The target is an ACB domain-containing protein from Bacteroidota.

Target sequence: MKKDLNTKFEEAYKMASETTEKLPPDIMLQFYAYYKQATRGNDYEQPSGGIELRNAFKLNAWFQLNHLSEEEAKKHYIKLVNKYLKPNTSN

Starting minibinder: MDPFDRMFDRLIDEIQENGDGKEIRRMLRRAISSQEKRLRSPDSLSPEEREKAESLLRIWQKLLREQ

Folding the sequences together gives this model.
Amino acid sequence: MKKDLNTKFEEAYKMASETTEKLPPDIMLQFYAYYKQATRGNDYEQPSGGIELRNAFKLNAWFQLNHLSEEEAKKHYIKLVNKYLKPNTSN
Amino acid sequence: MDPFDRMFDRLIDEIQENGDGKEIRRMLRRAISSQEKRLRSPDSLSPEEREKAESLLRIWQKLLREQ
């Protein structure tokens, strides 16, 4: 393998940080959840912000991934970026 | 930090300001269904995780009623 998983994950994160794509809310939650699982595992924290609804969605999505390792979550995050944020997908 | 943390917040705010509530209700029902499925499995969750799942489910159900 020419690039390690952490390098691929960091590149995917940079792509996601620069995107202006409008995505459905359930896809946005997947990005959030896999990123949190990849970087914090099961160390659940109250998301910032004040609105109970938004926090409940985020915590629920993150909690659904409690079986995934950090490495598995990174792989899934990269797949999400490739699927939803890559221009000019391969033929 | 988390680019989708703020993106998701903006999206929910936009839906709440401009929508009729259908999208939020759909998301709440999906979350309820998913959590109920996990709670039905006897060994899917540790005791602590089960308590967390039940707490989240109650929050979702309350929010859906208020919708």

All structures and binding outcomes here come from computation, not experiment.

Trial 1 makes the change W60F in the binder's third helix, where Trp60 rests against target Ala56 and Asn60. How does a smaller ring compare?

Result: Predicted affinity is higher, and this design becomes the parent, the one on which further changes are built. Phe60 keeps both contacts and adds target Phe57, so the compact ring probably fits this patch more closely.

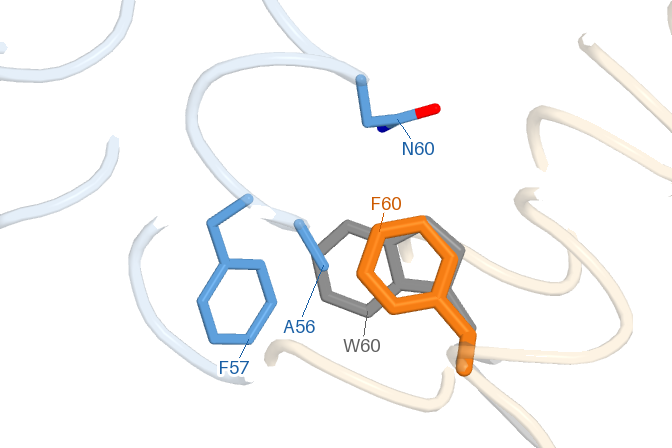
W60F beside target Ala56, Phe57 and Asn60, with the old side chain gray, the new one orange and target residues blue. Here and below, any dashes link polar atoms that lie close in one sampled model; only those that persist from model to model count as bonds in the text.

Trial 2 tries S55F, also in helix 3. Binder Ser55 has no lasting contact with the target, so what happens with a large hydrophobic group there?

Result: The ranking is about level, and the parent stays. Phe55 reaches target Ile51, but two salt bridges disappear elsewhere, perhaps cancelling the gain.

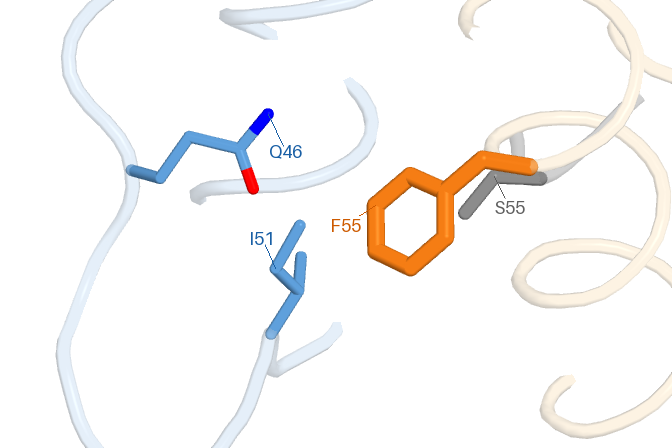
S55F with target Gln46 and Ile51.

Trial 3 combines F4L/D9T/D13S/Q35R. In binder helix 1, Phe4 sits among target Thr19, Leu23, Met28, Phe31 and Leu85, while both aspartates pair with target Arg54, and Asp9 also with Lys58. In helix 2, Gln35 hydrogen-bonds to target Asn60. What follows?

Result: Predicted binding is much weaker. Leu4 touches only target Ala16 and Phe31, and the salt bridges vanish, though Arg35 keeps the hydrogen bond. Lost packing and lost charge pairing may both contribute.

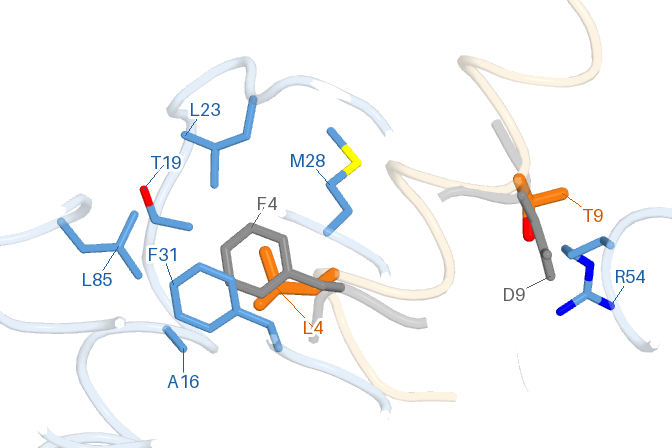
F4L/D9T with target residues including Met28, Phe31 and Arg54.

Trial 4 is P3V/D9R/L28Y/S34R. Binder Pro3 lies on target Tyr13, Ala16 and Ser17, and Asp9 pairs with target Arg54 and Lys58. In helix 2, Leu28 meets target Leu53 and Phe57, and Ser34 grazes target Gln64. Where does this set rank?

Result: It ranks far lower. Val3 makes only glancing contact, and Arg9 puts a positive charge beside two others, both plausible costs. Tyr28 and Arg34 keep the old neighbours.

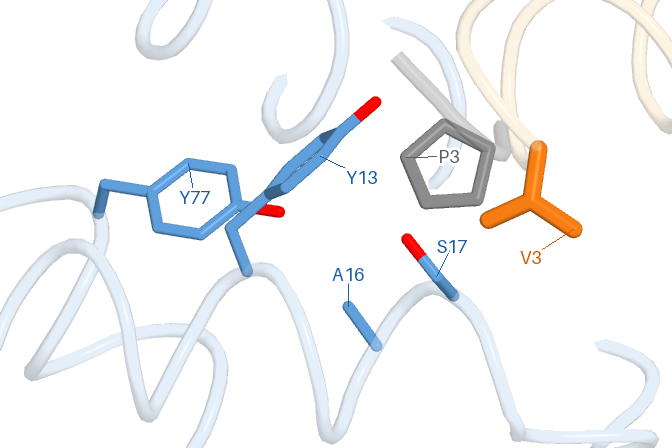
P3V with target Tyr13, Ala16, Ser17 and Tyr77.

Trial 5 brings L28W/E49V. Binder Leu28 leans on target Leu53 and Phe57, while Glu49 in helix 3 touches target Phe63 and hydrogen-bonds to Asn66. What do more bulk and less charge do?

Result: Predicted affinity is much lower. Trp28 adds target Ala56, but Val49 cannot form the hydrogen bond, and helix 1 loses some packing. The bulky indole may nudge its neighbours away from the target.

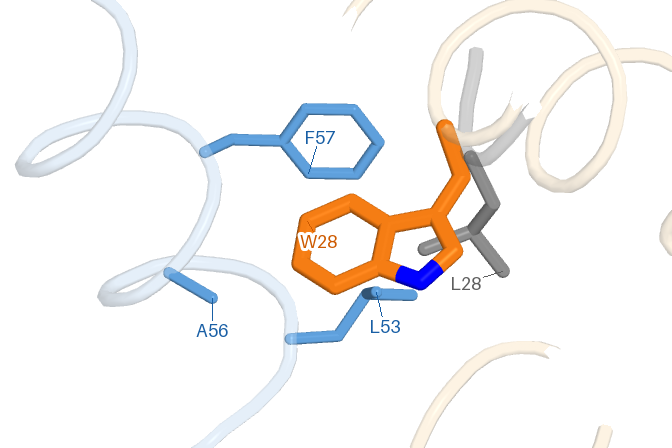
L28W with target Leu53, Ala56 and Phe57.

Trial 6, F60Y, adds a hydroxyl to the binder ring that lies against target Ala56, Phe57 and Asn60. Does it matter?

Result: The design ranks lower. Tyr60 hydrogen-bonds to the backbone and side chain of target Asn60 but gives up Phe57. Tryptophan also lacks that contact, which suggests that it is worth more here than extra hydrogen bonds.

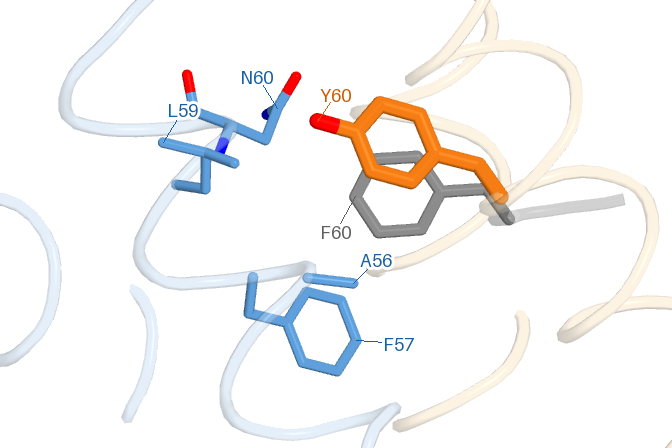
F60Y with target Ala56, Phe57, Leu59 and Asn60.

Trial 7 makes L28A/Q35K in helix 2, trimming the leucine on target Leu53 and Phe57 and replacing the glutamine bonded to target Asn60. How does the pair fare?

Result: Predicted binding is weaker. Lys35 keeps the bond and touches target Phe63, while Ala28 no longer reaches target Leu53. Lost hydrophobic contact is a possible cause, though the new charge cannot be excluded.

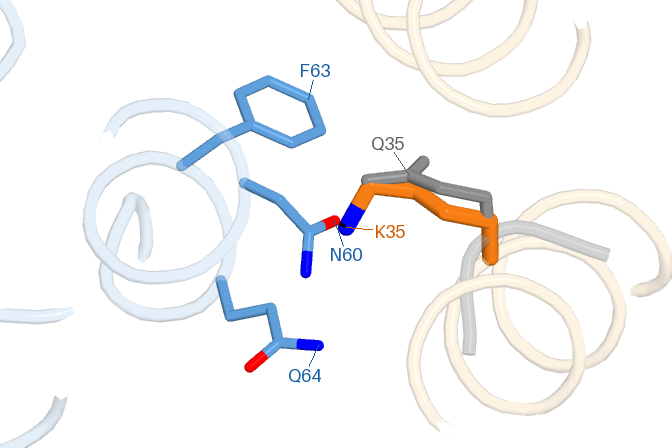
Q35K with target Asn60, Phe63 and Gln64.

Trial 8 is F4M/M27F. Binder Phe4 fills the pocket around target Met28 and Phe31, and Met27 in helix 2 spans target Pro25 and Phe57. Can the two side chains trade places?

Result: The swap ranks lower. Phe27 has the same partners, but Met4 retains only target Leu23 and Phe31. A slender chain probably fills this pocket less well than a ring.

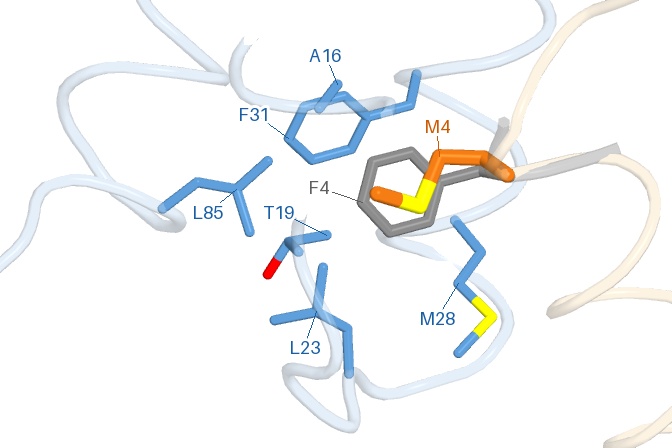
F4M with target residues including Leu23, Met28, Phe31 and Leu85.

Trial 9 tests M27L alone. What if a branched side chain replaces the binder methionine on target Pro25 and Phe57?

Result: Predicted affinity is essentially unchanged, and the parent is retained. Leu27 makes the same contacts, so either hydrophobic chain seems to serve.

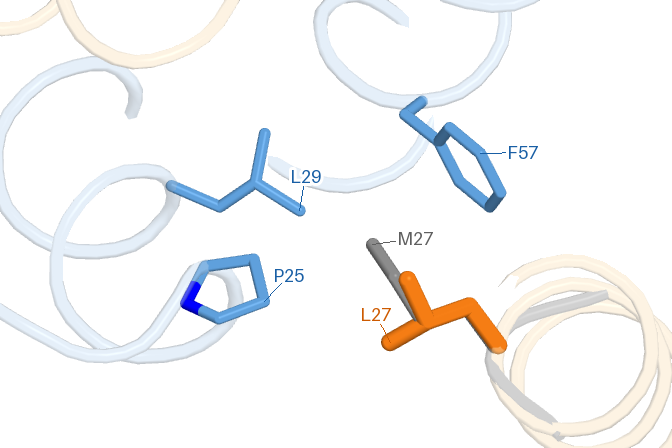
M27L with target Pro25, Leu29 and Phe57.

Trial 10 removes two charges with D5A/K52M. Binder Asp5 in helix 1 touches target Tyr32 and pairs with Lys58, and Lys52 in helix 3 lies along target Tyr44 and Phe63. Which way does this go?

Result: Predicted binding is stronger, and both changes are carried forward. Ala5 keeps target Tyr32 without the salt bridge, while Met52 keeps both rings and adds target Gln46 and Pro47. Methionine may suit this aromatic surface better than lysine, but neither change is tested alone.

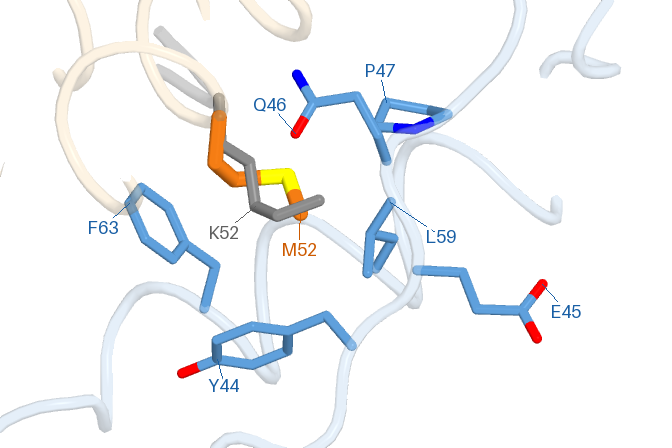
K52M with target residues including Tyr44, Gln46, Pro47 and Phe63.

Trial 11 introduces M7Q in helix 1, where binder Met7 rests on target Met28. Is a polar chain of similar length equivalent?

Result: Predicted affinity is lower. Gln7 still touches target Met28, but an amide likely pays a price for shedding water against a nonpolar partner.

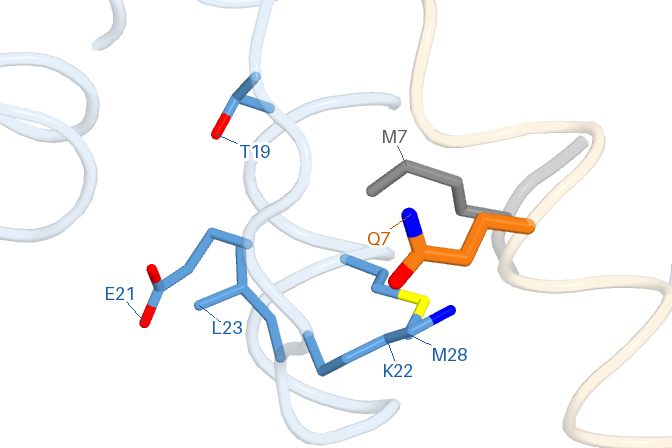
M7Q with target residues including Leu23 and Met28.

Trial 12, I12D/I59V, replaces two binder isoleucines: Ile12 in helix 1, against target Arg54, and Ile59 in helix 3, against target Pro47 and Ile51. What comes of an acid at one and a shorter chain at the other?

Result: The design ranks far lower. Asp12 forms a salt bridge with target Arg54, yet Val59 loses both former partners and the binder shifts on the target. The new ion pair apparently cannot make up for the altered fit.

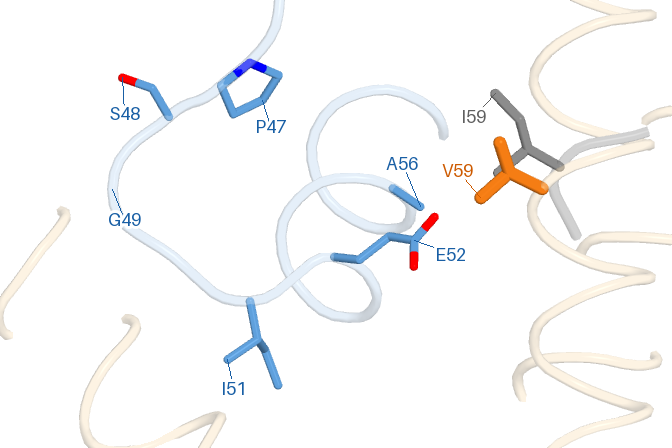
I59V with target residues including Pro47, Ile51, Glu52 and Ala56.

Trial 13 uses I59E alone. How does a glutamate do in place of the binder isoleucine on target Pro47 and Ile51?

Result: Predicted binding is weaker. Glu59 holds only target Ile51, and binder Met52 also loses target Pro47. A carboxylate seems poorly matched to this nonpolar spot.

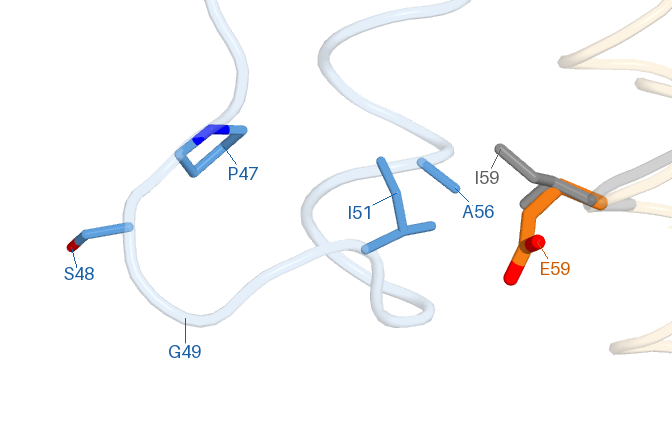
I59E with target residues including Pro47 and Ile51.

Trial 14 is A5L/M7F/R38E/E51M. Binder Ala5, Met7 and Glu51 touch target Tyr32, Met28 and Gln46, respectively. Arg38 in helix 2 lies against target Phe63 and Gln64, hydrogen-bonding to the Phe63 backbone and to Asn66. What is the net effect?

Result: It ranks lower. The three hydrophobic replacements keep their partners, but Glu38 loses both hydrogen bonds, and binder Glu49 loses its bond to target Asn66. That broken network may be responsible, though the changes cannot be separated.

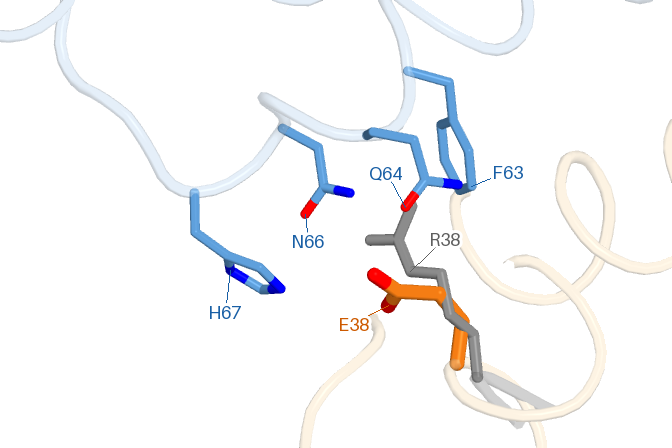
R38E with target Phe63, Gln64, Asn66 and His67.

Trial 15 combines M1S/M27L/Q35N/S55F. Binder Met1 makes a backbone hydrogen bond to target Tyr13, and Met27 covers target Pro25 and Phe57. Gln35 bonds to target Asn60 and touches Phe63, while Ser55 now bonds to target Gln46 and touches Pro47. How does the combination compare?

Result: Predicted affinity is higher, and all four changes enter the parent. Ser1 and Leu27 preserve the old contacts, Asn35 bonds to both target Asn60 and Gln64, and Phe55 moves onto target Ile51. M27L and S55F were each neutral in an earlier parent, so Asn35 is a plausible but unproven contributor.

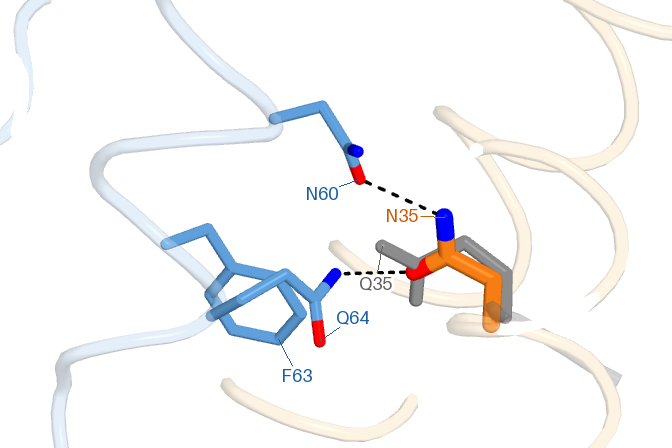
Q35N with target Asn60, Phe63 and Gln64.

Trial 16 makes F4Y/D13E/R38D/E49Y. Binder Phe4 occupies its pocket by target Phe31, Asp13 pairs with target Arg54, and Arg38 and Glu49 both engage target Phe63 and Asn66. What happens when all four change?

Result: Predicted binding is about the same, so the parent stands. Tyr4 still fills the pocket and bonds to the backbone of target Glu21. Glu13 and Asp38 scarcely reach the target, but Tyr49 bonds to target Asn42 and spreads over Tyr44, Phe63 and Asn66. Gains may be offsetting losses.

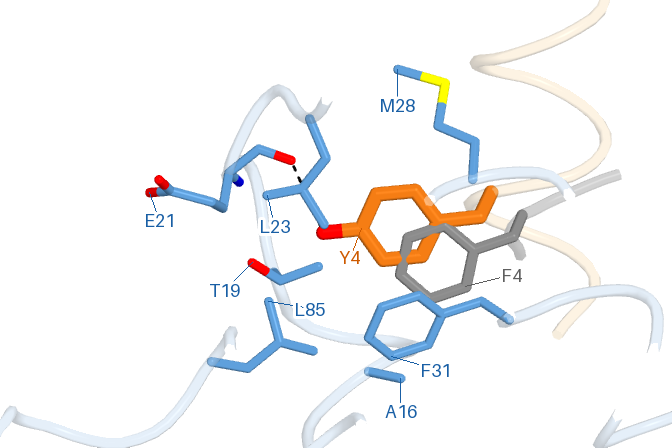
F4Y with target residues including Glu21, Leu23, Met28 and Phe31.

Trial 17 tries D9S. In this parent, binder Asp9 touches target Arg54 and forms a salt bridge with Lys58. How much does its charge count?

Result: The ranking hardly moves, and the change is not kept. Ser9 hydrogen-bonds to target Lys58, which may stand in for the salt bridge.

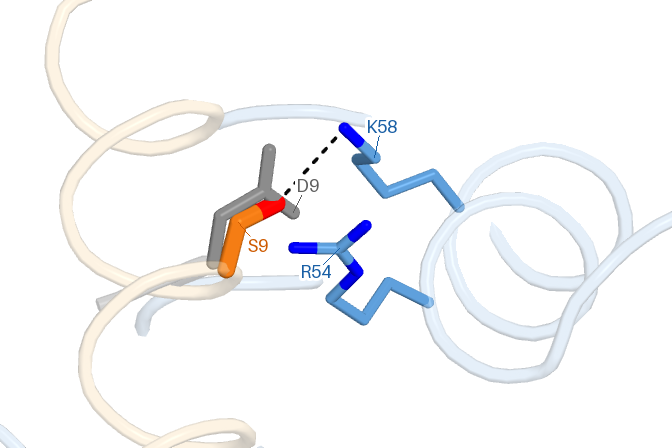
D9S with target Arg54 and Lys58.

Trial 18, D2G, removes a side chain from the binder's opening loop, where Asp2 lies against target Tyr32 and Tyr35. What does that do?

Result: Predicted affinity is similar, and the parent remains. Gly2 only brushes target Tyr13, and binder Ser1 loses its backbone bond, suggesting that these terminal contacts add little.

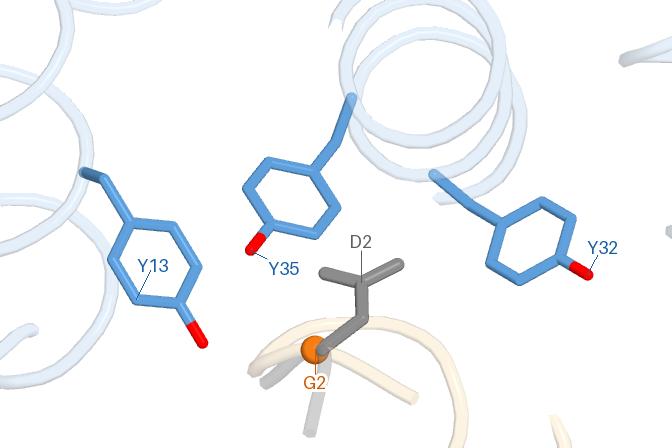
D2G with target Tyr13, Tyr32 and Tyr35.

Trial 19 makes helix 3 more positive with E49Q/E51R. Binder Glu49 touches target Phe63 and bonds to Asn66, while Glu51 now has no stable partner. Does the shift in charge register?

Result: The design ranks about level and is set aside. Gln49 keeps target Phe63 without the hydrogen bond, and Arg51 finds no partner, so neither acid appears essential.

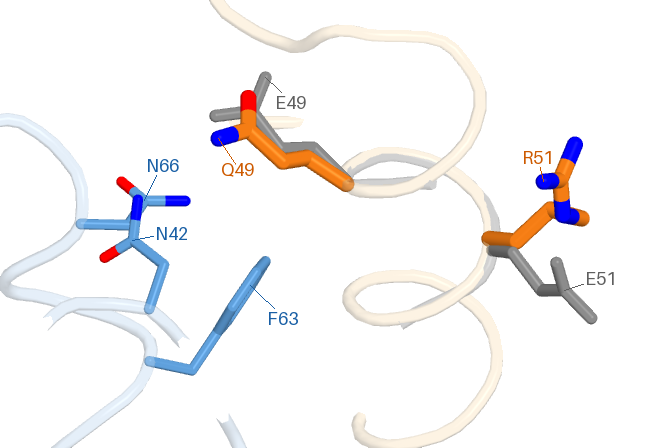
E49Q/E51R with target Asn42, Phe63 and Asn66.

The best design is the one from trial 15. It carries M1S/D5A/M27L/Q35N/K52M/S55F/W60F, ranks far higher than the start, and has a confidently predicted interface.

Final sequence: SDPFARMFDRLIDEIQENGDGKEIRRLLRRAISSNEKRLRSPDSLSPEEREMAEFLLRIFQKLLREQ

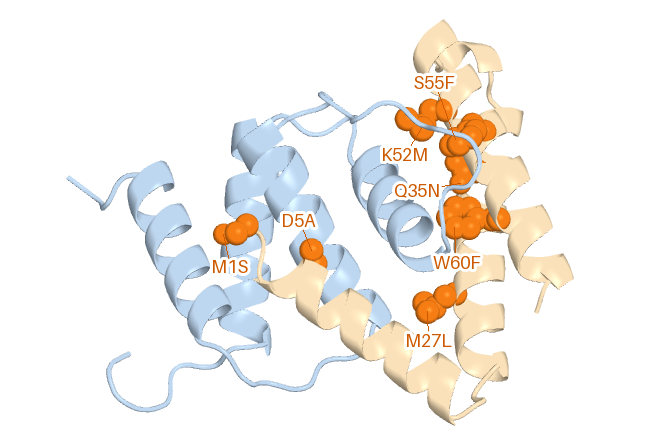
The final complex, with the target pale blue, the binder pale orange and side chains that differ from the start as orange spheres.

What, then, does this target want? The predictions favor a closely fitted hydrophobic face across all three binder helices. Position 4 does best with phenylalanine, or perhaps tyrosine, in the pocket around target Phe31, with nonpolar Met7 on target Met28. Binder Phe8, never varied, joins Leu27, Leu28 and Phe60 around target Phe57, and at position 60 phenylalanine outranks both tryptophan and tyrosine. Binder Met52 covers target Tyr44 and Phe63, and isoleucine is preferred at position 59.

Around this core, the favored design offers polar partners: binder Asn35 for target Asn60 and Gln64, Arg38 for target Asn66 and the Phe63 backbone, and aspartates at 9 and 13 for target Lys58 and Arg54, though serine also serves at 9. The predictions argue against polar replacements at binder positions 7 and 59. Less certainly, since these changes come in groups, they also disfavor losing the ring at 4, resizing Leu28, placing an acid at 12 or a positive charge at 9.